Student: The target is a bacterial cytoplasmic protein, or possibly one domain of it, and the binder is an antibody Fv.

Target: MPDYIDAHEFSSNHKEQLSKDKICGCFYCLKIYNPNEIEEWIKDINGTAICPYCGIDSVIGESSGYSITVEFLSKMKKYWF

Starting heavy (VH) and light (VL) chains: VH: EVQLVESGGGLVQPGGSLRLSCAASGFTLRNLRMDWVRQAPGKGLEWVADVRTVNDKIIYNQRFKGRFTLSVDRSKNTLYLQMNSLRAEDTAVYYCARSYLGLLYFYYWGQGTLVTVSS VL: DIQMTQSPSSLSASVGDRVTITCKASQDVYFLLAWYQQKPGKAPKLLIYSAKYLATGVPSRFSGSGSGTDFTLTISSLQPEDFATYYCQQLLSPPYTFGQGTKVEIK

A model of the two together, with the target as the first chain:
Amino acid sequence: MPDYIDAHEFSSNHKEQLSKDKICGCFYCLKIYNPNEIEEWIKDINGTAICPYCGIDSVIGESSGYSITVEFLSKMKKYWF
Amino acid sequence: EVQLVESGGGLVQPGGSLRLSCAASGFTLRNLRMDWVRQAPGKGLEWVADVRTVNDKIIYNQRFKGRFTLSVDRSKNTLYLQMNSLRAEDTAVYYCARSYLGLLYFYYWGQGTLVTVSS
Amino acid sequence: DIQMTQSPSSLSASVGDRVTITCKASQDVYFLLAWYQQKPGKAPKLLIYSAKYLATGVPSRFSGSGSGTDFTLTISSLQPEDFATYYCQQLLSPPYTFGQGTKVEIK
Repeated sequence: MPDYIDAHEFSSNHKEQLSKDKICGCFYCLKIYNPNEIEEWIKDINGTAICPYCGIDSVIGESSGYSITVEFLSKMKKYWF
Repeated sequence: EVQLVESGGGLVQPGGSLRLSCAASGFTLRNLRMDWVRQAPGKGLEWVADVRTVNDKIIYNQRFKGRFTLSVDRSKNTLYLQMNSLRAEDTAVYYCARSYLGLLYFYYWGQGTLVTVSS
Repeated sequence: DIQMTQSPSSLSASVGDRVTITCKASQDVYFLLAWYQQKPGKAPKLLIYSAKYLATGVPSRFSGSGSGTDFTLTISSLQPEDFATYYCQQLLSPPYTFGQGTKVEIK
């Protein structure tokens, strides 16, 4: 399974995971930041982050096990957007 | 409250054209994915097309070979489906649906509008 | 195109029965699969997303499992309101194809 496809699973229902992370990033706008900047959440069962910079639910955190770098986020953007 | 209301369905002869509308309320058409899905009477669901409103990227099901055109009018908060060269097999209820851009799945659906293509 | 094949096409079961519906993809779709419920005359309703997560407001008797090419929707204790047709859909790549549907009838 390609890493940029597998990583997508970690972009939803992840409020608890993100609360423990120090680094997350958005794979649409490519900004990298501390999850404590996240203000808005989709009210699904477990909470899905909305990027505070672009307003898109495309946030992954370091607890996914993937490197939160512009390079990796760009791979995700290319496939998903 | 999010609502999607389809309109513009009706009876049309083969070879004809019809424009469907999907009026959105309770949200603005930005940073979302909007889809058309159809269902022929007694049959299953078939994905038609979508638009990603963040960049207006549109993807079509190639089965329709350019006969259908999707467009967005943000000033009217409305999604359109222009259907040309209609055939009997295009007879279906047409639904619009909304999803989030990351959470790809169709959380909101309209009630559908019936298109009947017959002589 | 990725083909989605559901089994069975229809079934009859009694209230309280455990019901299992399967969906097979013609190629690996990883976890990018949804399940929908549709009652006659109504629009589909999302039940399960990402193969296994319940959508908001869906009863806990519904569950989804599987990955790759083989997926299962389970109703642990069938209720009268579960009479409907169920569809799977892959969201990996366009066209985002649905299975042909499984009609569930209550005996």

Where is the site?

Tutor: It spans the target's N-terminal stretch, loops around I42 and D57, and the C-terminal tail. Numbering is sequential along each chain, with no antibody scheme. All structures and binding effects here are computed predictions, not laboratory measurements. Each mutant is compared with the template, the best design so far.

Student: Light Y49, in the framework, hydrogen-bonds to target N13 and rests against it. What does Y49F do?

Tutor: Predicted affinity decreases, and the complex has no reliable pose. Phenylalanine lacks only the hydroxyl, so the lost hydrogen bond is the likely cause.

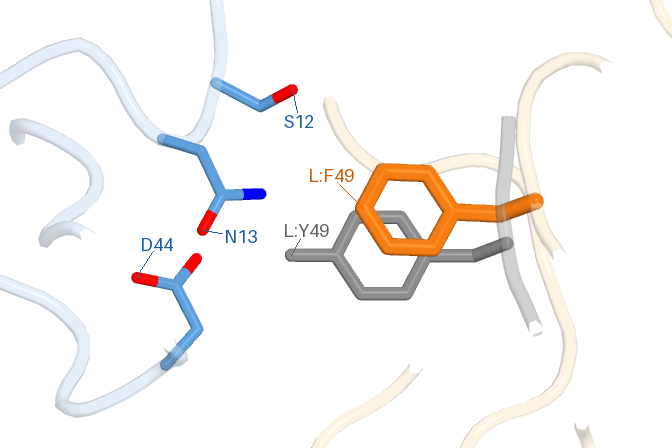
Light Y49F near target S12, N13 and D44, with the old side chain gray, the new one orange and target residues blue. Dashes in these pictures mark polar contacts in a single prediction; the text counts only contacts that most of the models share.

Student: Light K52 in CDR-L2 just grazes target E9. What about K52T?

Tutor: Computed binding is essentially unchanged, so the template stays. Threonine makes no lasting contact, while light Y53 meets target N13 and light T56 hydrogen-bonds to the target K43 backbone. The lysine's charge seems to add little here.

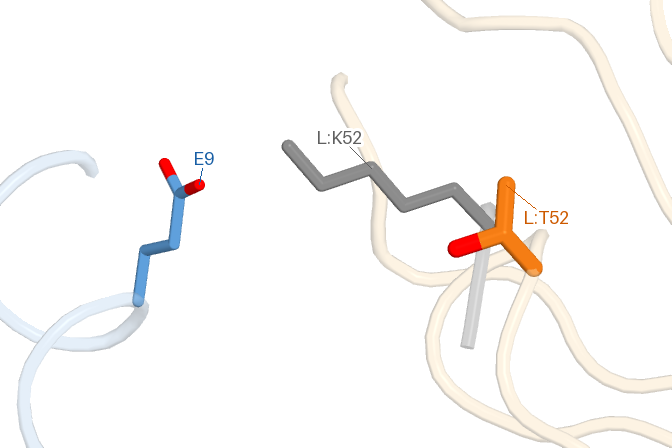
Light K52T beside target E9.

Student: Heavy N55 in CDR-H2 brushes target Y28 and F81. And N55G?

Tutor: The predicted effect is neutral, and the mutation is not kept. Glycine has no stable contact, but there was apparently little to lose.

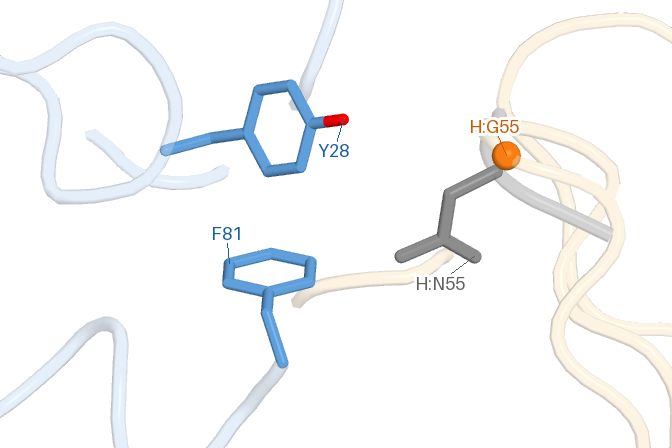
Heavy N55G with target Y28 and F81.

Student: Heavy Y100 in CDR-H3 lies against target I42 and D57. How does Y100I fare?

Tutor: Computed binding goes down sharply, and no dependable pose emerges. Isoleucine is hydrophobic too, but short and branched, so it probably cannot replace the ring's reach and broad face.

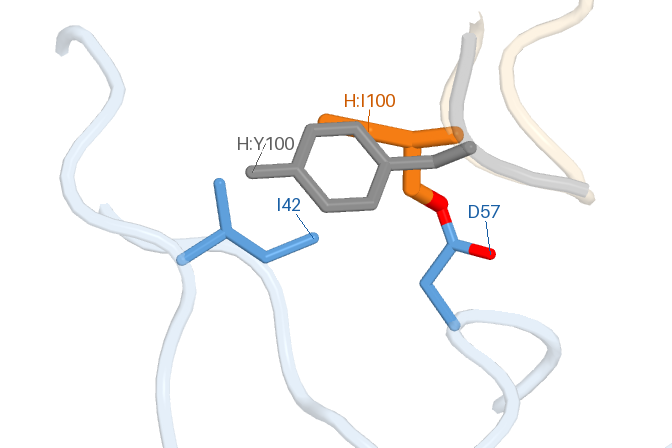
Heavy Y100I with target I42 and D57.

Student: Light Y30 in CDR-L1 covers target M1, P2 and I5. What happens with Y30T?

Tutor: Predicted affinity increases greatly, and this becomes the template. Threonine touches only M1, which light D28 and L92 now also reach, and light Y53 settles against target N13. A smaller residue may let its neighbors approach, though the contacts do not clearly explain so large a gain.

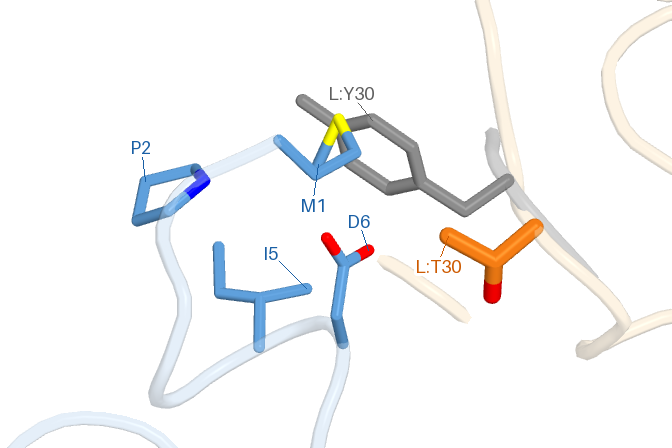
Light Y30T with target M1, P2, I5 and D6.

Student: Next come heavy R52Q, heavy G102S and light T30Y together. Heavy R52 in CDR-H2 skims target W80, the backbone of G102 in CDR-H3 hydrogen-bonds to target H8 and D57, and light T30 touches M1.

Tutor: The combination is computed to be favorable and becomes the template. Heavy Q52 lies against target F81 and hydrogen-bonds to its backbone. Heavy S102 keeps glycine's backbone bonds, adds a side-chain bond to H8, and nestles against target D57, S58 and F81. Nearby, heavy N55 bonds to target Y28. Light Y30 regains its original contacts, while light D28 and L92 leave M1. The new polar contacts plausibly help, but no single mutation can take the credit, and light threonine 30 is evidently not required.

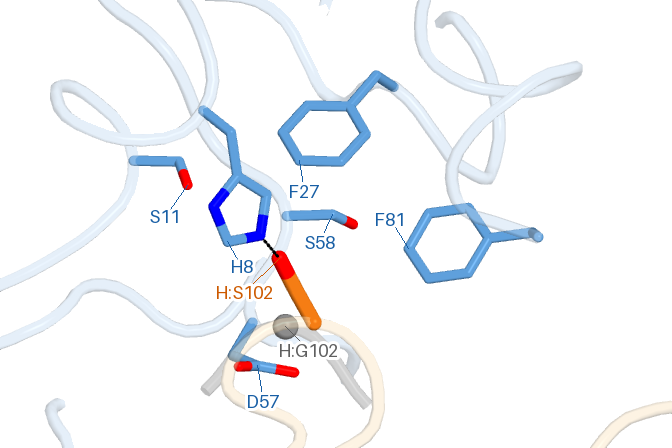
Heavy G102S with target H8, S11, F27, D57, S58 and F81.

Student: Heavy N31 in CDR-H1 hydrogen-bonds to the target C54 backbone and touches target I56. What does N31H give?

Tutor: The predicted effect is strongly negative. Histidine still touches I56 but loses the C54 bond, and heavy N55 loses its bond to target Y28. The ring probably cannot place a donor where the small amide does.

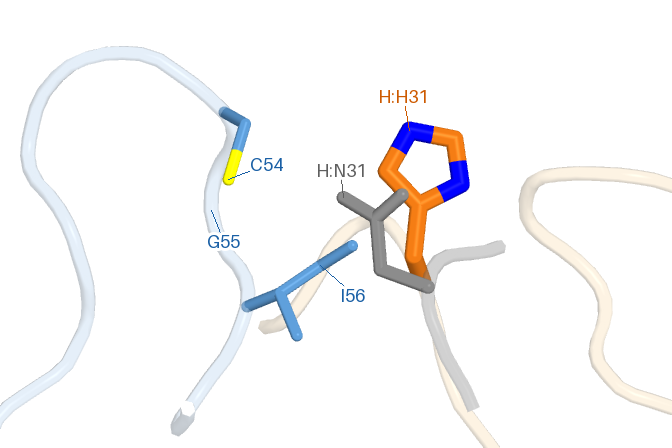
Heavy N31H with target C54, G55 and I56.

Student: And N31Q, at that same contact with C54 and I56?

Tutor: Again computed binding goes down steeply. Glutamine only skirts target I50, G55, I56 and D57, missing the C54 bond, and several neighboring contacts shift. It is the same amide on a longer stem, which suggests that exact reach matters.

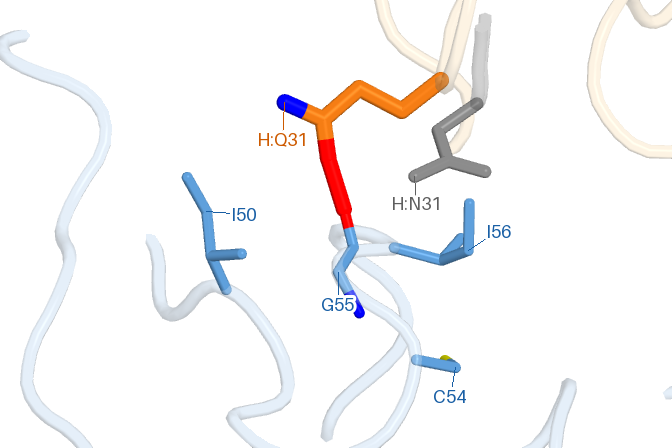
Heavy N31Q with target I50, C54, G55 and I56.

Student: Light L54 in CDR-L2 is in faint contact with target I45. What about L54F?

Tutor: Predicted affinity holds about level, leaving the template as it is. The ring does rest on I45, but this seemingly peripheral contact brings no clear gain.

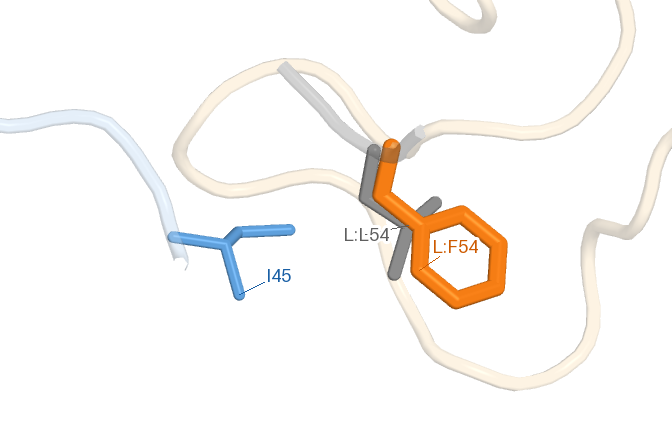
Light L54F beside target I45.

Student: Heavy Y107 in CDR-H3 has no persistent target contact. What does Y107F do?

Tutor: Computed binding goes up, and the mutation joins the template. Phenylalanine makes no stable contact either, so the contacts offer no explanation. An effect on loop shape or chain pairing is only a guess.

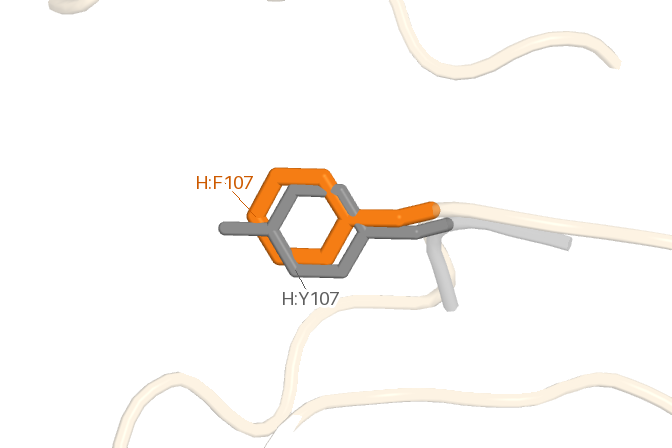
Heavy Y107F, with no target residue close enough to draw.

Student: Now heavy Q52R, N55D and S102F. Q52 holds target F81, N55 only brushes target Y28 and F81, and S102 bonds to target H8 and D57 while touching S58 and F81.

Tutor: This mutant is computed to be highly unfavorable. R52 bonds to the backbone of target W80 and F81, while D55 has no lasting contact. F102 presses against target H8, S11, F27, D57 and W80 but loses the hydrogen bonds to H8. Heavy R33 and K57 also lose their bonds to the tail's backbone. The ring may crowd a polar pocket, though the other mutations could contribute.

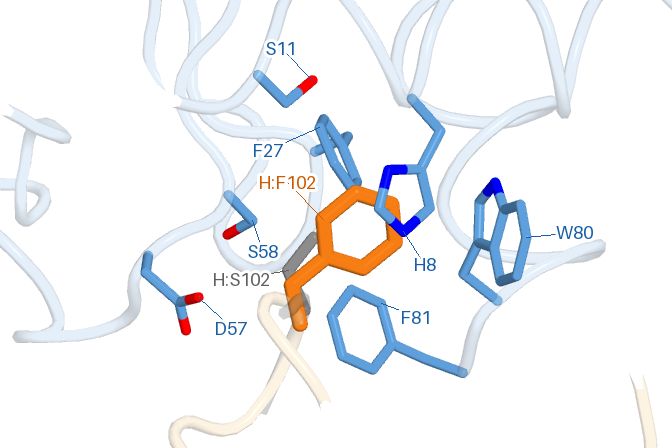
Heavy S102F with target H8, S11, F27, D57, S58, W80 and F81.

Student: Heavy V54 in CDR-H2 sits against target Y28 and I56. How about V54L?

Tutor: The predicted effect is negative. Leucine keeps both contacts, but heavy N31 loses its bond to target C54. The longer side chain may nudge the neighboring loop out of position.

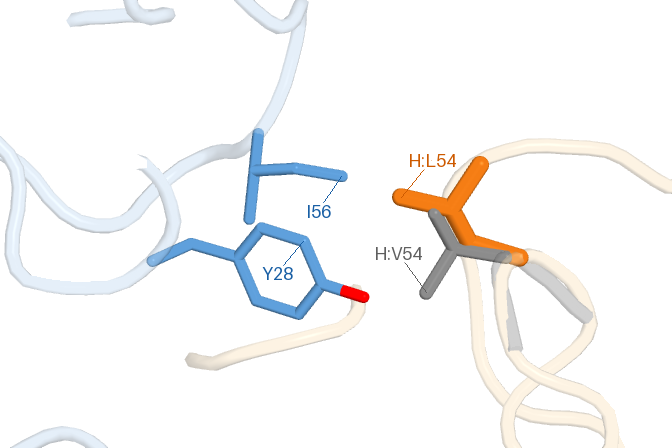
Heavy V54L with target Y28 and I56.

Student: What about heavy Q52H, L101S and S102F? Q52 holds target F81, and S102 bonds to target H8 and D57. L101 in CDR-H3 contacts target Y28, I56 and F81, with a backbone bond to D57.

Tutor: Predicted affinity decreases substantially. H52 touches F81 without the hydrogen bond, S101 keeps only its backbone bond, and F102 again trades the H8 bonds for bulky contact. Heavy R33 and K57 again lose their bonds to the tail. Lost hydrophobic contact and crowding are both plausible, and cannot be separated here.

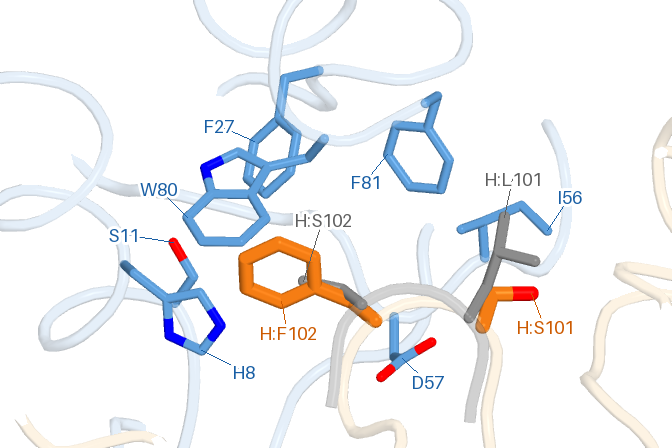
Heavy S102F and L101S with target H8, S11, F27, I56, D57, W80 and F81.

Student: And heavy N55G, L101G and S102N? N55 grazes target Y28 and F81, L101 covers those and I56, and S102 bonds to target H8 and D57.

Tutor: Computed binding goes down markedly. G55 scarcely reaches Y28, and G101 retains only its backbone bond to D57. N102 bonds to target H8, S11 and D57, yet heavy N31 and Q52 lose their bonds to target C54 and F81. N55G alone is neutral in an earlier template, so suspicion falls on the other mutations, perhaps especially the loss of leucine's hydrophobic surface.

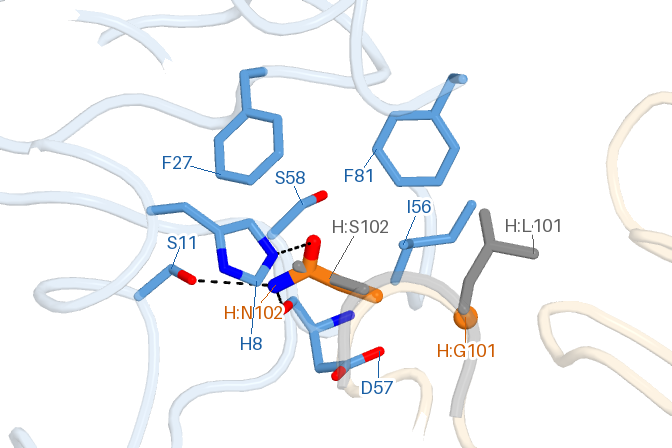
Heavy S102N and L101G with target H8, S11, F27, I56, D57, S58 and F81.

Student: Light Y49 still hydrogen-bonds to target N13. What does Y49L do?

Tutor: It is computed to be unfavorable. Leucine makes no durable contact. Like phenylalanine, it has no hydroxyl to offer N13, which supports a role for that bond.

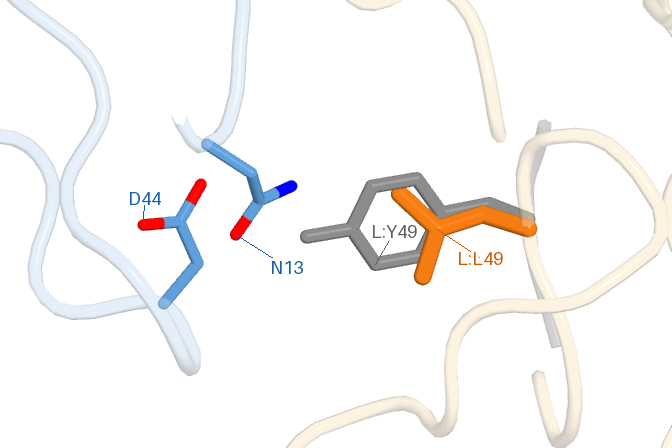
Light Y49L with target N13 and D44.

Student: Which design is best overall?

Tutor: The one carrying heavy R52Q, G102S and Y107F, with the light chain back at its starting sequence. Its predicted binding is far better than the starting design's, and its interface is modelled with confidence.

Final sequences: VH: EVQLVESGGGLVQPGGSLRLSCAASGFTLRNLRMDWVRQAPGKGLEWVADVQTVNDKIIYNQRFKGRFTLSVDRSKNTLYLQMNSLRAEDTAVYYCARSYLSLLYFFYWGQGTLVTVSS VL: DIQMTQSPSSLSASVGDRVTITCKASQDVYFLLAWYQQKPGKAPKLLIYSAKYLATGVPSRFSGSGSGTDFTLTISSLQPEDFATYYCQQLLSPPYTFGQGTKVEIK

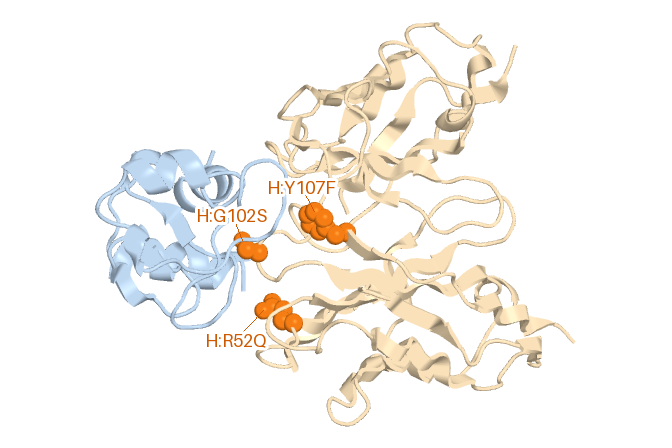
The whole final complex, with the target pale blue, the binder pale orange and side chains that differ from the start as orange spheres.

Student: So what does this target want from a binder?

Tutor: The predictions favor a CDR-H3 whose backbone bonds to target D57 and H8, with tyrosine at heavy 100 against target I42. Grouped mutations suggest, less firmly, leucine at heavy 101 against target Y28, I56 and F81, a small polar serine at heavy 102, and glutamine at heavy 52 for the F81 backbone.

They also favor asparagine at heavy 31 for the target C54 backbone, compact valine at heavy 54, and tyrosine's hydroxyl at light 49 for target N13. Phenylalanine is preferred at heavy 107, for unclear reasons. Light 30 can be tyrosine or threonine, and light 52, light 54 and heavy 55 tolerate the single changes tried.

They argue against lengthening heavy 31 or 54, removing the ring at heavy 100 or the hydroxyl at light 49, and combinations that shrink heavy 101 or enlarge heavy 102 beyond serine.